Variants of a minibinder against GrpE

The target was protein GrpE from Chloroflexota, with the sequence: MVSDETVNEELAEETSEDLPAEEVVAEQETIEETAEAEDEAVEETTEEPSLEEQLAQAQAEAADYKDRWMRSQAEFANARKRMEKQRADAYTNAKADIVLKLLPVLDDFERALANAPEAIREDSWYEGIELVERKMQMVLEGLSVSPVAAVGEPFDPNWHEAISQEPSDEHESGTVSRELQKGYKIGDRVIRPSLVVVSE

The starting design was an 80-residue minibinder: SMDEEILKQLNEIVEEMKEEDGDIKEAKKMLRALKKMAAGNADLAQLAQLLFKFAKMIKIIRFFKNGGGKEEDEEEEDDE

Folding the sequences together gives this model.
Amino acid sequence: MVSDETVNEELAEETSEDLPAEEVVAEQETIEETAEAEDEAVEETTEEPSLEEQLAQAQAEAADYKDRWMRSQAEFANARKRMEKQRADAYTNAKADIVLKLLPVLDDFERALANAPEAIREDSWYEGIELVERKMQMVLEGLSVSPVAAVGEPFDPNWHEAISQEPSDEHESGTVSRELQKGYKIGDRVIRPSLVVVSE
Amino acid sequence: SMDEEILKQLNEIVEEMKEEDGDIKEAKKMLRALKKMAAGNADLAQLAQLLFKFAKMIKIIRFFKNGGGKEEDEEEEDDE
């Protein structure tokens, strides 16, 4: 911590950049005490810029460069945020791809359970198999994967794929009346839309 | 990188498990190894565990398709 201020002999040149300018204050007197002669000097500004004009121009340019630098820093920060989001999105996409490939297996499992003979359904072993599905849904939630809301929702092509329409007393026209195949999402991203029947 | 290689192998295992005659026992072995390799990355470990759960579901599906007559005596480990 302190080794830098003792050993660095950053030698004389580093401190020379902190040149104090307090010695120039006395020059202001020439401006305060006499104003009548200064009016005449205004005419020369049409040809060559005065030292005062050159200073003002240099200060304006410095301010312009500072603004450009600050905007560049903001653009760099925004680019960094985009890159970080792209990396996170790529990882999310990889998870979604794996899940998408597995959804047919889950569909087959649910179908097998739905078509199980009645004799098997009364067995406590069958209840254990149903628990497997529930535990699978919990694992999916741990990966931020969840079902798409379907029955009772307004039909939305971003979330649902309509296969047919049917009249319904329970649902308003344009509402999802049945879900034939579960859709899934990860965060706000659709992995697979729900396959639905829409109420007429 | 190591994480990318693990992801590639997980995808390959997915494709094997999707095949009707895929070797589920070998897939479960590979998934246990990948889960150990992914111990430093919770997301990859969770993916490996997801696939392991799907391997169990596939065995159940095959049981239903074959009329329910499997008596494989294998000591299953509950390393989850």

All structures and outcomes here reflect how a structure prediction model saw the interface, and none was measured in a laboratory.

The first candidate changed leucine 10 to arginine in binder helix 1, where the leucine only grazed target Ile98. Predicted affinity decreased, and the starting design was kept. The variant could not be placed reliably on the target, possibly because a long, charged side chain was ill suited to the neighborhood of a nonpolar isoleucine.

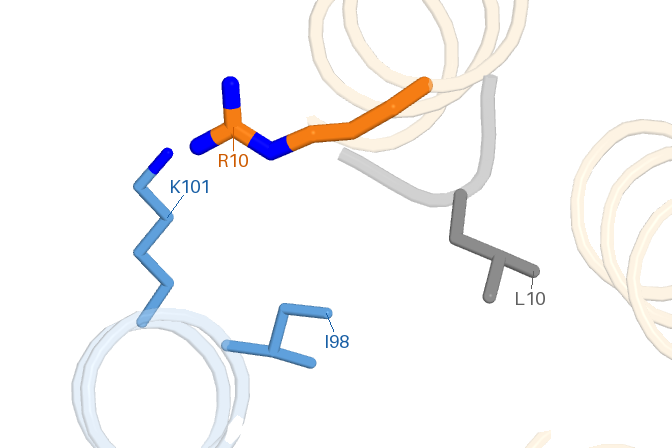
Leucine 10 (gray) to arginine (orange), with the variant laid onto the earlier pose and target Ile98 and Lys101 in blue. Dashes in these pictures mark polar contacts in a single prediction; only those that persist from model to model count as bonds in the text.

The next candidate changed lysine 53 to leucine in binder helix 3. The lysine had rested against target Met136 and Val139. This was a far better predicted binder and became the best design so far. Leu53 lay against target Lys135 and Met136, while binder Glu15 gained contact with target Lys101, and binder Gln46 with target Gly142. Leucine probably suited this largely hydrophobic patch because it could be buried without the cost of stripping water from a charge, and it may also have relieved repulsion from target Lys135.

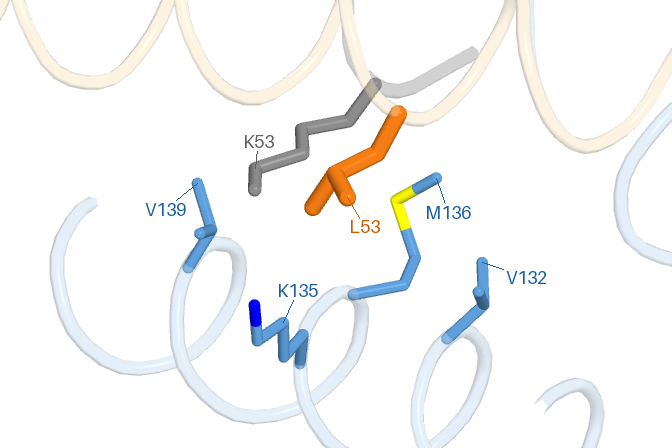
Lysine 53 to leucine, shown with target Val132, Lys135, Met136 and Val139.

Two edits followed together: lysine 18 to aspartate in helix 1 and glutamine 46 to tryptophan in helix 3. The lysine had brushed target Lys101, and the glutamine had touched target Gly142 and Leu143. The candidate underperformed by a wide margin in silico and was dropped. No dependable binding geometry emerged. The bulky indole may not have fitted, or the charge reversal may have disturbed helix 1, but the two effects could not be separated.

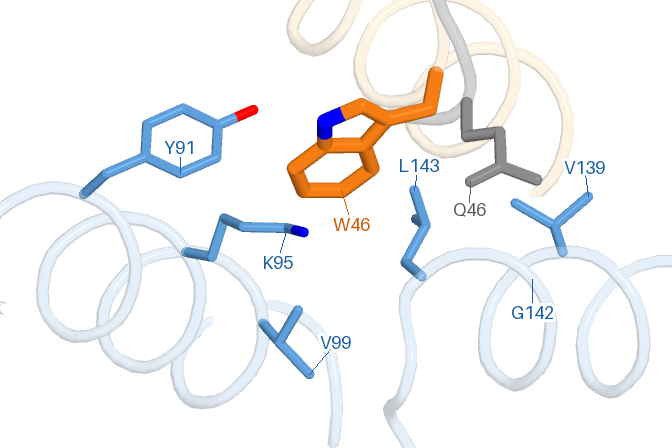
Glutamine 46 to tryptophan, shown with target Tyr91, Lys95, Val99, Val139, Gly142 and Leu143.

Another candidate combined methionine 57 to valine with isoleucine 61 to methionine, a turn apart on helix 3. Binder Met57 had contacted target Leu106, Phe109 and Met136, and binder Ile61 had met target Asp108 and Phe109. Predicted affinity increased, and both edits were carried forward. Val57 gave up target Leu106, whereas Met61 kept the isoleucine's partners and also reached target Ala112. Among other shifts, binder Asp43 replaced binder Asn41 in hydrogen bonding to target Tyr91. A shorter side chain beside a longer, flexible one may have fitted better around target Phe109, although neither edit was tested alone.

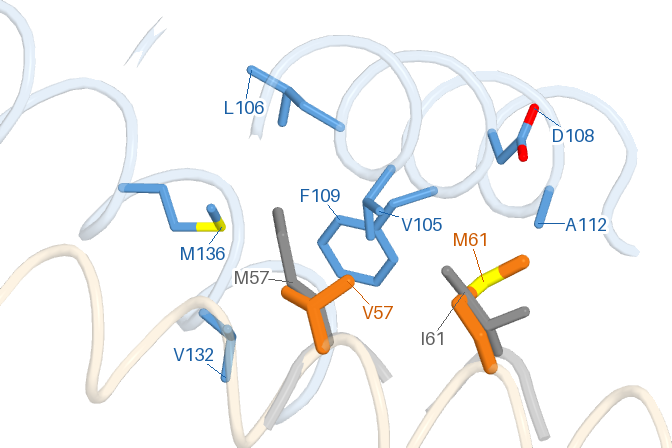
Methionine 57 to valine and isoleucine 61 to methionine, with target residues including Leu106, Asp108, Phe109, Ala112 and Met136.

Valine 14 to alanine in helix 1 was then paired with alanine 48 to isoleucine in helix 3. The valine had sat against target Lys101 and Leu102, while binder Ala48 had no lasting contact with the target. This candidate outperformed the best design so far in silico and replaced it. Ala14 kept the same neighbors, and Ile48 stayed off the interface. Binder Leu7, Gln49 and Leu51 picked up target Ala94, Val139 and Leu102, respectively, and binder Leu50 lost target Leu102. The small alanine may have let the helices settle differently, or the isoleucine may have firmed up the binder's own fold.

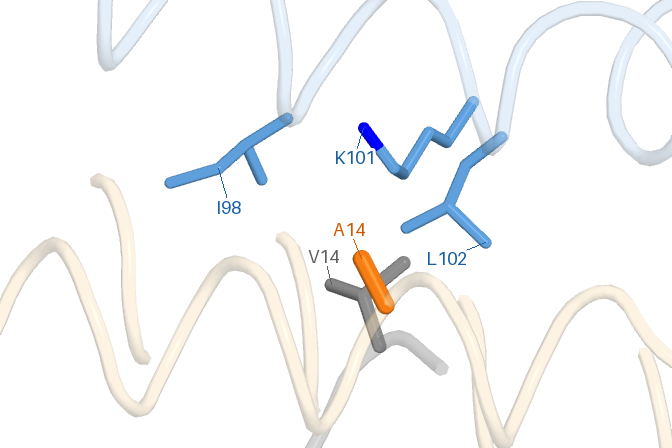
Valine 14 to alanine, shown with target Ile98, Lys101 and Leu102.

Near the start of helix 1, leucine 7 to methionine altered a residue that touched target Tyr91 and Ala94. Predicted affinity was essentially unchanged, so the leucine stayed. Met7 held those contacts and extended to target Lys95, suggesting that either hydrophobic side chain covered this spot adequately.

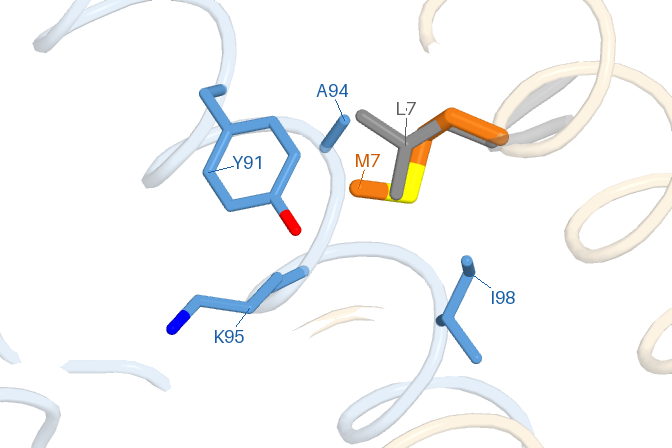
Leucine 7 to methionine, shown with target Tyr91, Ala94, Lys95 and Ile98.

Lysine 18 to leucine changed a helix 1 residue in only marginal contact with target Lys101 and Leu102. The candidate performed about as well in silico as the best design so far and was not adopted. Leu18 leaned on target Lys101, but binder Ala14 lost target Lys101 and Leu102, and binder Ile58 lost target Val105. The local gain may have been offset by these losses.

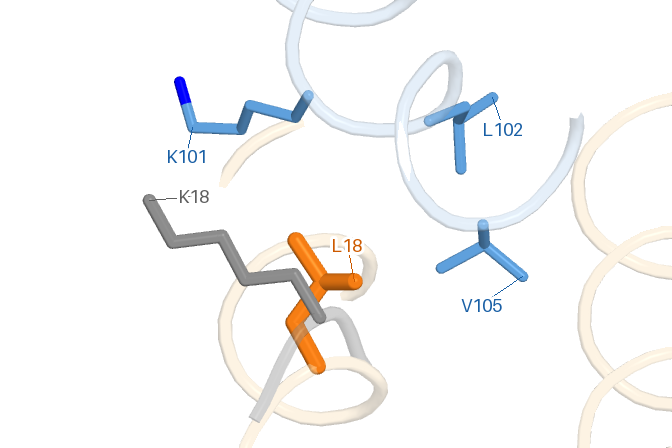
Lysine 18 to leucine, shown with target Lys101, Leu102 and Val105.

In helix 3, isoleucine 58 to methionine replaced a side chain resting on target Val105. The result was neither a better nor a poorer predicted binder, and isoleucine was retained. Met58 touched the same valine. Binder Leu50 and Ile60 gained contacts while binder Ala14, Phe54 and Met61 lost some, so the packing seemed to have been redistributed without net benefit.

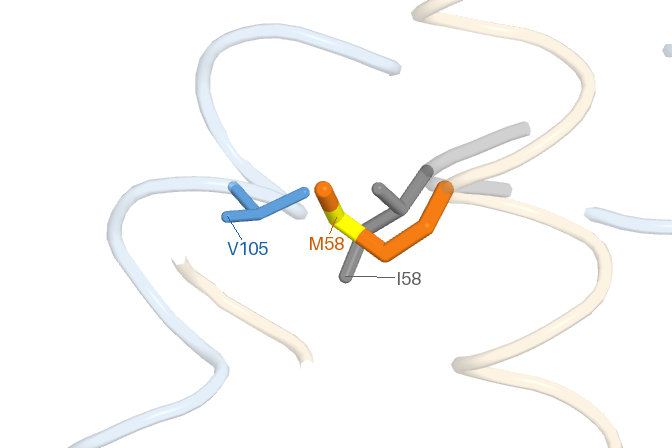
Isoleucine 58 to methionine, shown with target Val105.

Glutamine 46 to valine came next, at the helix 3 position facing target Gly142 and Leu143. Predicted affinity held roughly level, and the glutamine remained. Val46 reached only Leu143, which suggested that the contact with the target glycine contributed little.

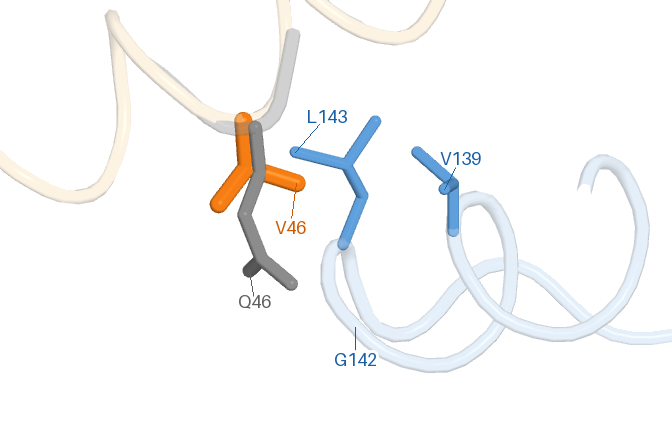
Glutamine 46 to valine, shown with target Val139, Gly142 and Leu143.

Farther along that helix, isoleucine 60 to leucine changed the branching of a side chain that met target Ile129. The edit made no appreciable difference in silico and was not kept. Leu60 had no persistent target contact, implying that this position bore little of the interface.

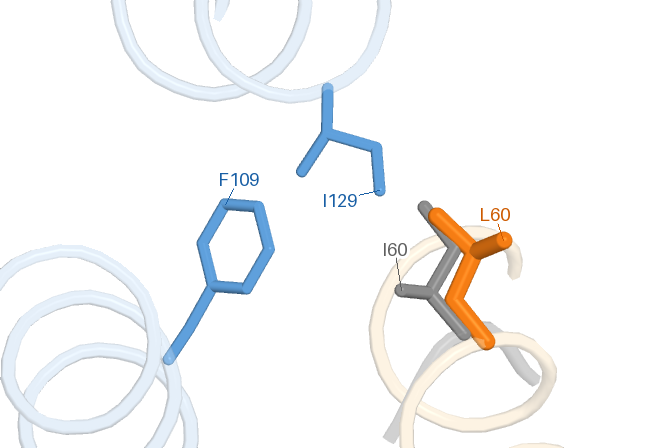
Isoleucine 60 to leucine, shown with target Phe109 and Ile129.

A helix 1 candidate combined asparagine 11 to aspartate with alanine 14 to aspartate. Binder Asn11 had touched target Ile98 and hydrogen bonded to target Lys101, and binder Ala14 had lain against target Lys101 and Leu102. Predicted affinity decreased sharply, and the pair was discarded. Neither aspartate engaged the target consistently, and the binder moved: its Leu7 and Glu15 lost their partners, its Ala27 met target Leu102, and its Met30 met target Asp97 and Ile98. Burying a carboxylate beside target Leu102 plausibly cost more than attraction to the lysine could repay, though the edits were not isolated.

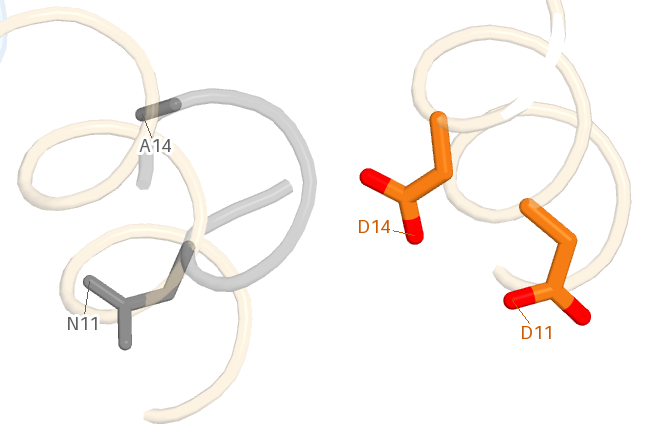
Asparagine 11 to aspartate and alanine 14 to aspartate, with the old binder laid onto the new pose and no target residue near enough to draw.

Leucine 10 to phenylalanine was tried together with leucine 53 to phenylalanine. Binder Leu10 had skimmed target Ile98, and binder Leu53 by then contacted target Lys135, Met136 and Val139. This was a much poorer predicted binder, so both leucines stayed. Phe10 pressed on target Ile98, Phe53 retained the leucine's partners, and binder Gln46 gained a hydrogen bond to the backbone of target Gly142. However, binder Asn11 lost target Ile98, and binder Asp43 lost its hydrogen bond to target Tyr91 and its packing against target Lys95. One or both rings may have displaced neighboring interactions, but the contacts did not fully explain so large a drop.

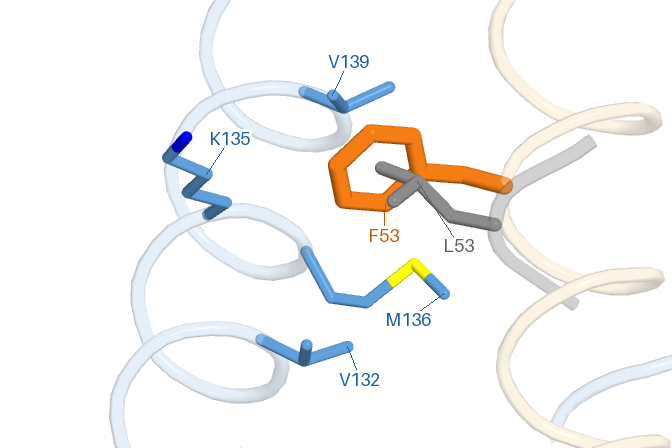
Leucine 53 to phenylalanine, shown with target Val132, Lys135, Met136 and Val139.

Aspartate 43 to glutamate and methionine 61 to histidine altered opposite ends of helix 3. Binder Asp43 had lain against target Tyr91 and Lys95, forming a hydrogen bond and a salt bridge, respectively, while binder Met61 had touched target Asp108, Phe109 and Ala112. The candidate underperformed in silico and was set aside. Glu43 preserved the salt bridge but not the hydrogen bond, His61 kept only target Asp108, and binder Leu47 lost target Ile98. The longer acid may have spoiled the hydrogen bond geometry, and the more polar histidine may have covered the hydrophobic patch less well. Either could have accounted for the decline.

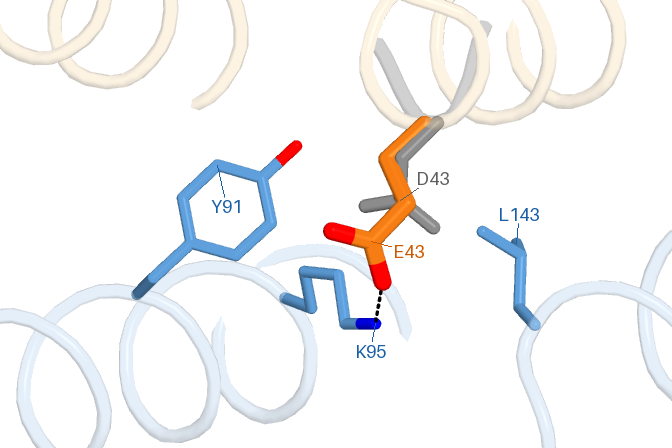
Aspartate 43 to glutamate, shown with target Tyr91, Lys95 and Leu143.

Also in helix 3, leucine 51 to arginine accompanied methionine 61 to glycine. The leucine had contacted target Leu102, and the methionine target Asp108, Phe109 and Ala112. A large decrease in predicted affinity followed, and neither edit was kept. The binder's placement became uncertain. Arginine likely brought charge into a nonpolar region, while glycine removed a packing side chain and may have loosened the helix.

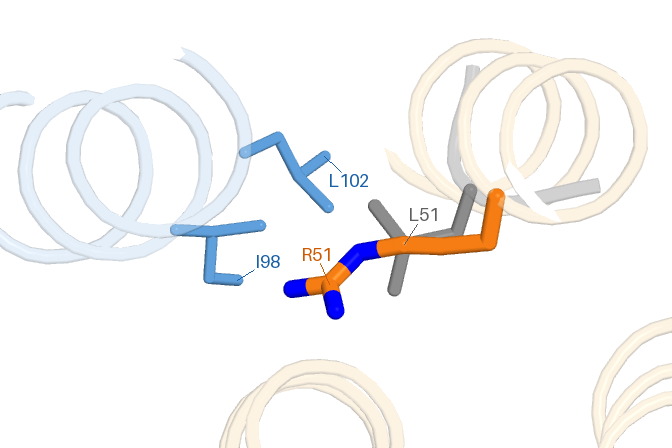
Leucine 51 to arginine, shown with target Ile98 and Leu102.

Back in helix 1, asparagine 11 to aspartate was combined with alanine 14 to phenylalanine. The asparagine had engaged target Ile98 and Lys101, and the alanine target Lys101 and Leu102. The candidate was a poorer predicted binder and was not adopted. Asp11 stayed against target Ile98 and formed a salt bridge with target Lys101, and Phe14 kept the alanine's neighbors. Binder Asp3 reached target Tyr91 and binder Leu50 traded target Leu143 for Leu102, but binder Glu15 and Ile58 lost contacts. The ring may have been too large for the site, although Asp11 could also have contributed. Since the double aspartate candidate fared worse still, position 14 appeared to tolerate bulk more readily than negative charge.

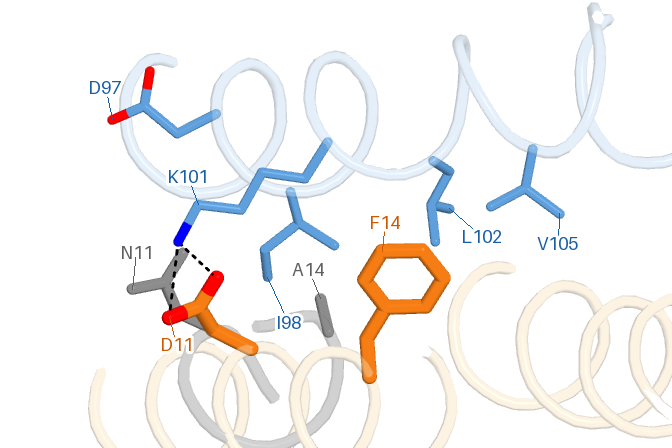
Asparagine 11 to aspartate and alanine 14 to phenylalanine, shown with target Asp97, Ile98, Lys101, Leu102 and Val105.

The best design overall carried Ala14, Ile48, Leu53, Val57 and Met61, and it far outperformed the starting design in silico, with a confidently predicted interface.

Its sequence was: SMDEEILKQLNEIAEEMKEEDGDIKEAKKMLRALKKMAAGNADLAQLIQLLFLFAKVIKIMRFFKNGGGKEEDEEEEDDE

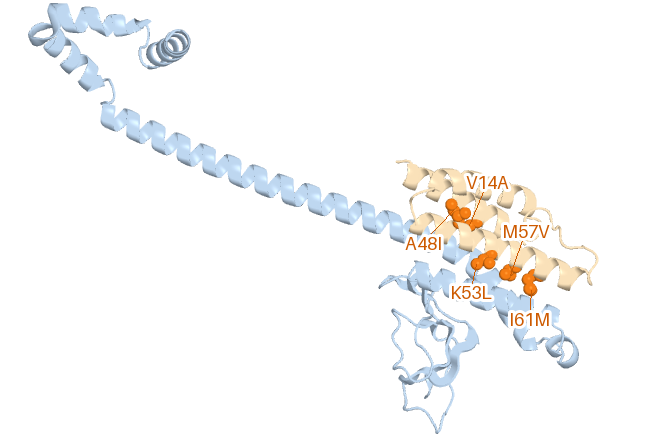
The whole final complex, with the target in pale blue, the binder in pale orange and side chains that differ from the start as orange spheres.

Against GrpE, the predictions favored a hydrophobic face on binder helix 3, with Leu47, Leu50, Leu51, Leu53, Phe54, Val57 and Met61 covering the target surface around Ile98, Leu102, Phe109, Met136 and Leu143. The clearest preference was for leucine over lysine at binder position 53. Val57 with Met61, and a small Ala14 with Ile48, were supported only as pairs. Polar binder residues supplied specific links, Asn11 to target Lys101 and Asp43 to target Tyr91 and Lys95. Binder positions 7, 18, 46, 58 and 60 accepted modestly sized nonpolar replacements without gain. The predictions disfavored arginine at binder position 10 and, on the evidence of combined edits only, charge at 14 or 51, aspartate at 11 or 18, aromatic bulk at 10, 14, 46 or 53, glutamate at 43, and histidine or glycine at 61.